# Designing a nanobody against a YdhG-like protein

The target is a YdhG-like domain-containing protein from Lewinella sp. 4G2.

Target sequence: MLMLDQDQVLDEFYQRLPENQQVIALVLRELIHETLPEVKEKISWGSPFFNGKRNICYLWVPSKKNPNNAGELGICFNYAPDIEHGGYLDMADRTRYGCHYFNSAEEIDVEALRDILLKAWAR

Starting nanobody, numbered sequentially along the chain: QVQLQESGGGLVQAGGSLRLSCAASGRTFRIFIMGWFRQAPGKEREFVAAIRRLLGSTYDADSVKGRFAISRDNAKNTVYLQMNSLKPEDTAVYYCAADNRLSISSFIENPDYWGQGTQVTVSS

The two are predicted to dock like this:
């Protein structure tokens, strides 16, 4: 059953995204791999998960039906309450994952995310 | 498929400068890393420099650090290698390379796509 090439499944996820979401996702993907060179990426629950010894973060295409959805694409960090993120991550109603949503690649705060990624990796 | 076309090689005196260009064409959407390698006569190919297409982060081999600078123009799908303070030891065939993968170490080890190479000769 799980004989699928993860590279093919990952390529398919990114290639099918509408252009604006795709640009955001690809910039985030590049930043995650640059910051965490040992990170492992795989599709889980229909989305790219970035893992070390445990899940670090994942990318998320928000549902248009959710009235609290504030962007085109998000990044969500595992154990966000344990990360010093200065309020960058929003827990909403979640207890473990905190997210930040973007409307465009220009909104990505590269230095803030790099810092959060390094802190999440070190846990 | 991706095609890479280098230009800008030639003969130059020691202390001089050259700028190499590499234009990518074809399915460039999936190219995440581009860069340069070189191979001198009788030596193994060695990594020179790389740049991430989207973030613009650069990586240089120690042997060229401070003398060579890689840059990009994404509107033209082109990367450049500015080579300053050239030494006879820089004489080599310079190859453009590109990779579909996100790992810089995978690029340094074995990139997916190669250009044909351009000769750089530095005379003393």

All structures and binding effects described here came from computation rather than experiment.

## CDR2 and its flanking loops

The nanobody mutant L55Y was predicted to bind more weakly than the starting design. In CDR2, L55 had rested against target E30, L31 and E34, with a backbone hydrogen bond to E30. Tyrosine yielded no reliable pose, perhaps because its ring was too bulky for this spot.

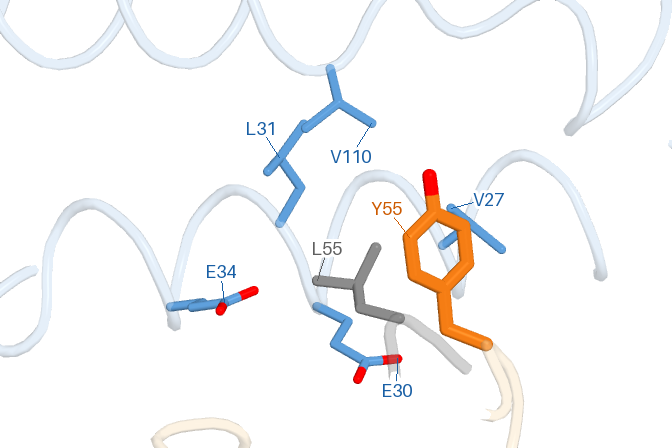
L55Y near target E30, L31 and E34, with the old side chain in gray, the new one in orange and target residues in blue. These views use one predicted model apiece and draw its polar contacts as dashes; the discussion ignores those that don't recur across predictions.

With R30H+L102P, predicted affinity rose sharply. In CDR1, H30 traded arginine's salt bridge with target D11 for a hydrogen bond and also touched Q15. In CDR3, P102 kept leucine's contacts with target R29 and H33 but left E30. Binder R27 gained a hydrogen bond to Q15, and binder F32 settled against R29 and E30, while R52 and Y59 lost polar bonds to target E34. Proline may have stiffened its loop, but neither substitution was tested alone. This mutant became the parent.

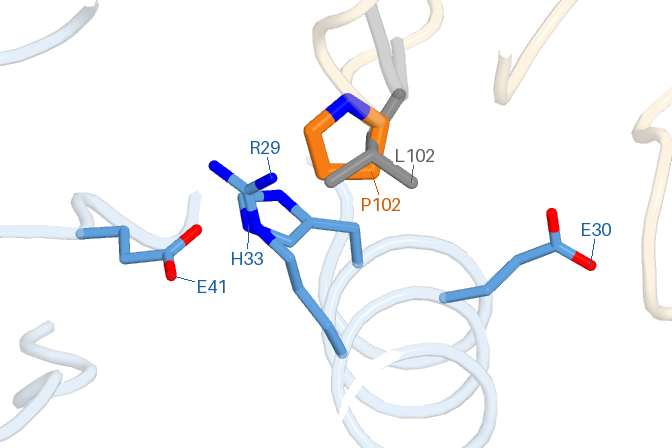
L102P beside target R29, E30 and H33.

## CDR2 along the target helix

L54N+S57D was expected to be a much weaker binder. N54 retained leucine's contacts with target L26, V27 and E30 and added a hydrogen bond to E30, but D57 lost serine's hydrogen bond to E34, and the pose shifted. An amide against hydrophobic residues and an acid near a glutamate were both plausible liabilities.

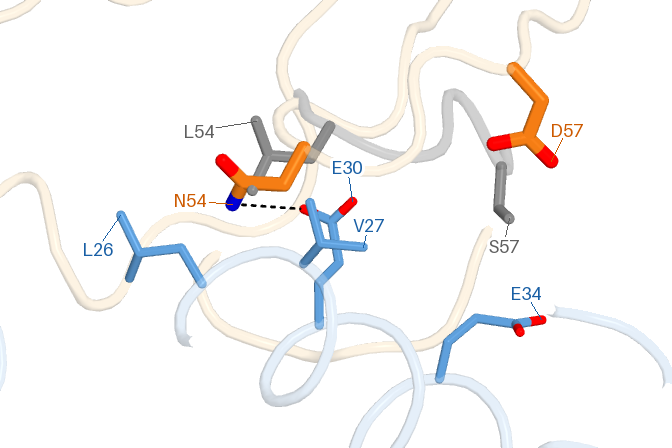
L54N+S57D with target L26, V27, E30 and E34.

L55I was predicted to impair binding. Isoleucine preserved the backbone hydrogen bond and the contacts with target E30 and L31, and even reached E34. Those contacts did not explain the loss, although branching closer to the backbone may have suited the loop less well.

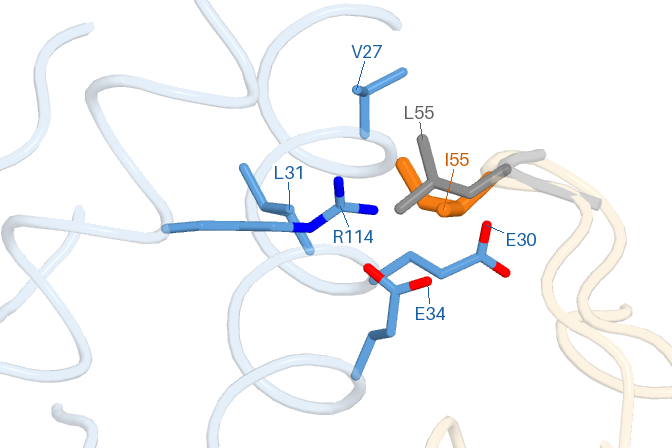
L55I near target E30, L31 and E34.

Predicted affinity fell steeply with L55H. Where leucine had lain against target E30 and L31, histidine gave no dependable pose. Like tyrosine, it put a ring with polar atoms at a site that seemed to prefer leucine's shape.

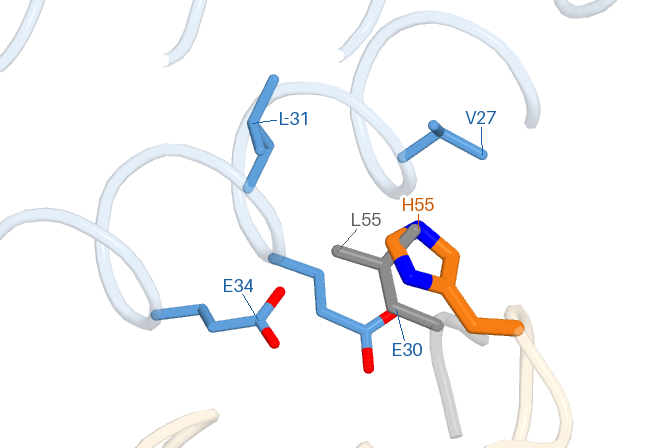
L55H with target V27, E30, L31 and E34.

## CDR1 and the surface around target Q15 and L26

F29H+L54A was predicted to bind far more weakly. Binder F29 had covered target Q22 and L26, while L54 covered L26, V27 and E30. The mutant could not be placed with confidence, possibly because both substitutions removed hydrophobic cover from the same patch.

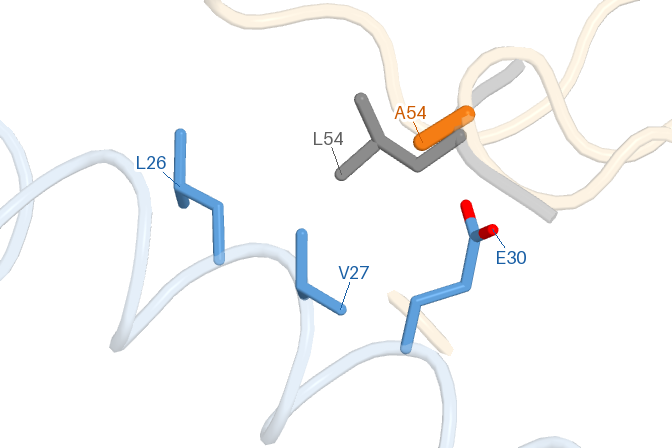
L54A, laid onto the parent's pose, beside target L26, V27 and E30.

R27Q left predicted affinity about the same. The binder's glutamine lost arginine's hydrogen bond to target Q15, and binder F29 picked up contact with Q15. That hydrogen bond appeared dispensable, but with no gain the parent was kept.

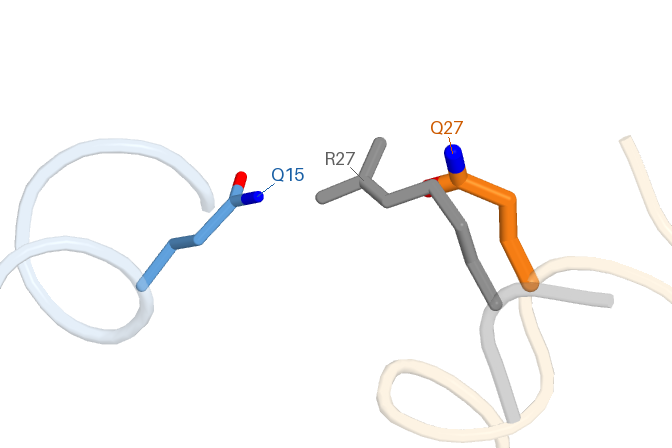
R27Q near target Q15.

## Around target E30, H33 and E34

R53M+P102T was predicted to impair binding severely. R53 in CDR2 had only grazed target E30, whereas P102 sat against R29 and H33. No reliable pose emerged. Losing a positive charge near the glutamate or losing proline's rigidity could have been responsible.

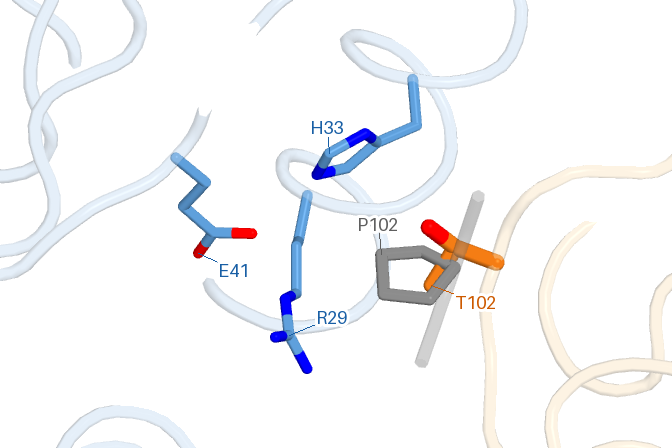
P102T with target R29, H33 and E41.

Y59R was expected to make a far weaker binder. Y59 in CDR2 had only brushed target E34, and although arginine might seem a natural partner for it, the mutant had no convincing pose. So faint a contact could not explain the result; tyrosine may have supported the nanobody's own structure.

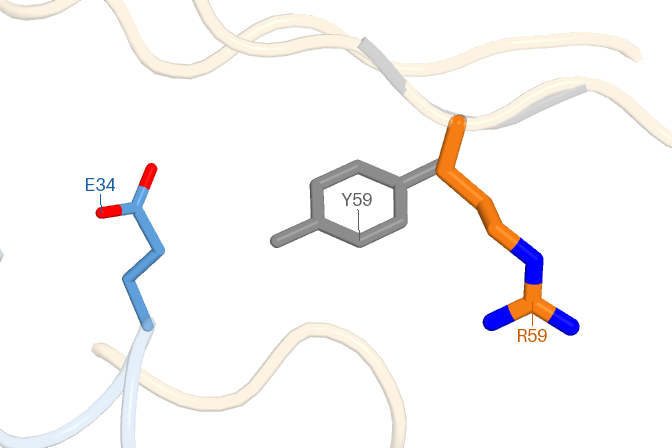
Y59R, laid onto the parent's pose, near target E34.

## The hydrophobic patch and nearby CDR2 residues

Predicted affinity rose with L54F. Phenylalanine met the same target residues as leucine, L26, V27 and E30, and kept the backbone hydrogen bond to E30. Neighboring binder R53 gained its own backbone hydrogen bond to E30. The broader ring probably covered the hydrophobic patch more fully, and this mutant became the parent.

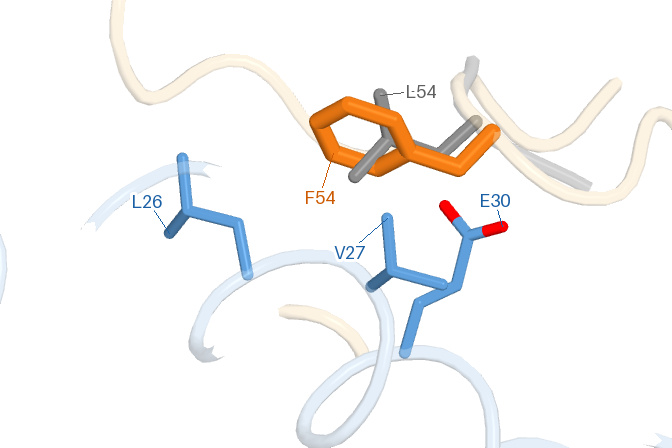
L54F against target L26, V27 and E30.

The mutant L55I+Y59G was predicted to bind much more weakly. I55 reproduced leucine's contacts with target E30, L31 and E34, and G59 lost tyrosine's marginal contact with E34. L55I alone had cost less in the previous parent, hinting that removing the tyrosine added to the damage.

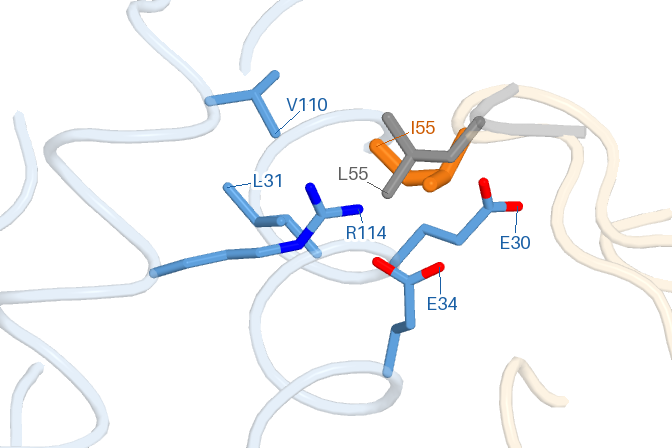
L55I beside target E30, L31 and E34.

For R27Q+F54A, predicted affinity dropped sharply. Q27 lost the hydrogen bond to target Q15, and A54 still touched V27 and E30 but no longer reached L26. Binder F32 also left L26, L55 left L31, and S57 lost its hydrogen bond to E34. Since R27Q had been neutral earlier, removing the phenylalanine ring was the likelier cause.

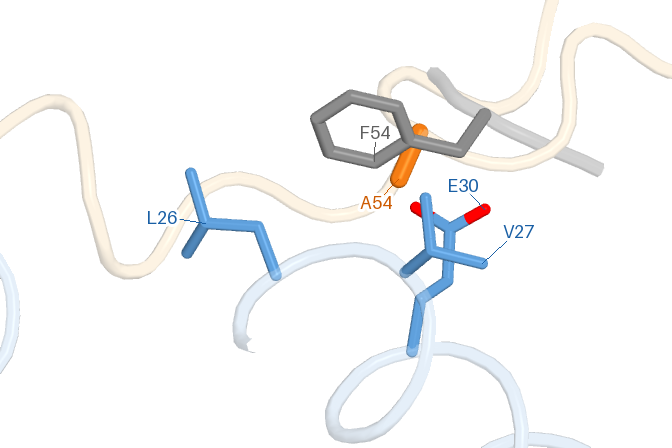
F54A with target L26, V27 and E30.

G56R was predicted to leave binding essentially unchanged. Glycine and arginine alike only skimmed target E30, so the added charge apparently found no steady partner. The parent kept its glycine.

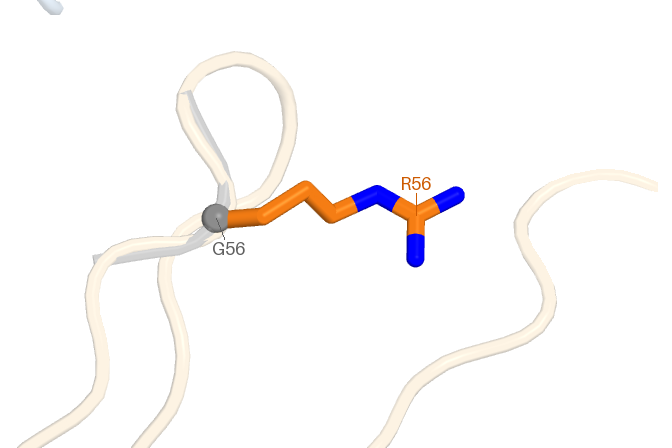
G56R, with no target residue close enough to be drawn.

## CDR3 and the contacts across both helices

P102G was predicted to weaken binding greatly. Proline had nestled against target R29 and H33, but glycine scarcely reached H33 and E34, and the pose shifted. Binder R27 and R52 gained salt bridges to D11 and E34, respectively, while binder H30, F32 and S57 lost contacts with Q15, L26 and E34. The new charge pairs apparently could not make up for proline's packing and rigidity.

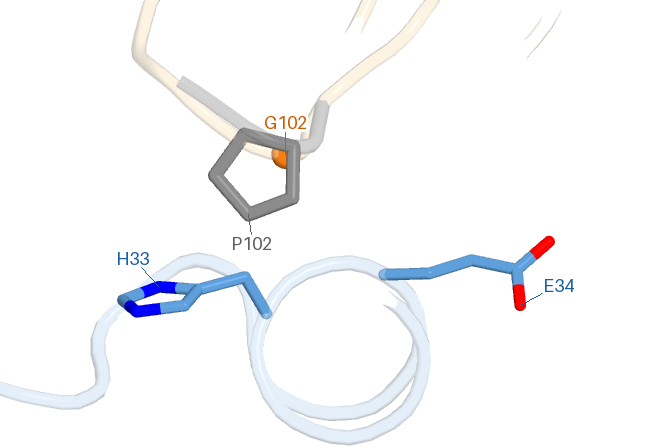
P102G near target H33 and E34, with the parent laid onto the new pose.

H30N+F54L was expected to be a weaker binder. N30 hydrogen-bonded to target D11, where histidine had leaned on both D11 and Q15, and binder R27 gained a salt bridge to D11. L54 kept phenylalanine's contacts, but binder F29 left target L26 and R53 lost its backbone bond to E30. Undoing L54F could account for the decline, leaving the effect of H30N uncertain.

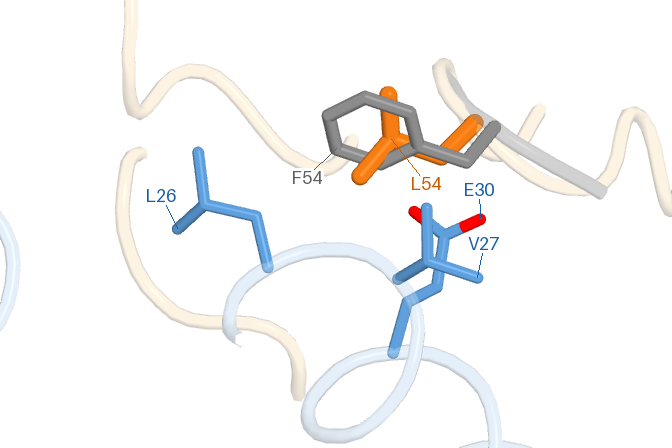
F54L beside target L26, V27 and E30.

## What this target wants from a binder

The best design carried R30H+L54F+L102P. It was predicted to bind far more tightly than the starting nanobody, with moderate confidence in the modelled interface.

Final sequence: QVQLQESGGGLVQAGGSLRLSCAASGRTFHIFIMGWFRQAPGKEREFVAAIRRFLGSTYDADSVKGRFAISRDNAKNTVYLQMNSLKPEDTAVYYCAADNRPSISSFIENPDYWGQGTQVTVSS

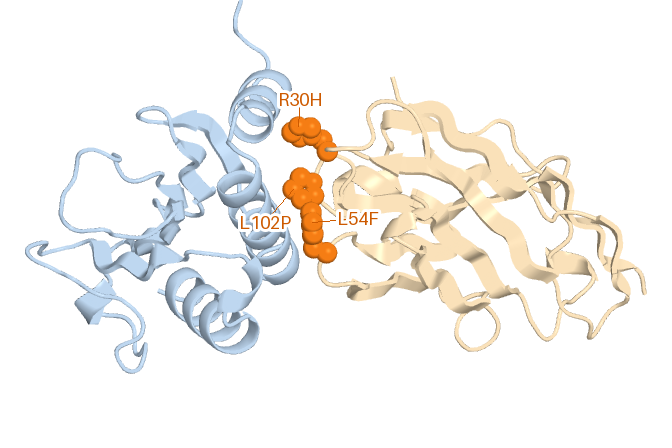
The final complex, with the target in pale blue, the binder in pale orange and the side chains that differ from the start as orange spheres.

The predictions favored hydrophobic cover along the target helix from Q22 to E34. Binder position 54 did best with phenylalanine over L26 and V27, with F29 and F32 also covering L26. Position 55 preferred leucine against L31. The backbones of binder residues 53 to 55 hydrogen-bonded to target E30, and the small, uncharged S57 bonded to E34.

On either side of CDR2, the predictions favored proline at 102 against target R29 and H33, and histidine at 30 against D11 and Q15, although their gain was seen only together. Y59 was worth keeping despite its faint contact, while positions 27 and 56 each tolerated a change.

The substitutions to avoid were tyrosine, histidine or isoleucine at 55, arginine at 59 and glycine at 102. Small or polar residues at 54 and an acid at 57 also looked unfavorable, though they appeared only in double mutants. Extra salt bridges did not rescue predicted affinity when packing along the helix was lost.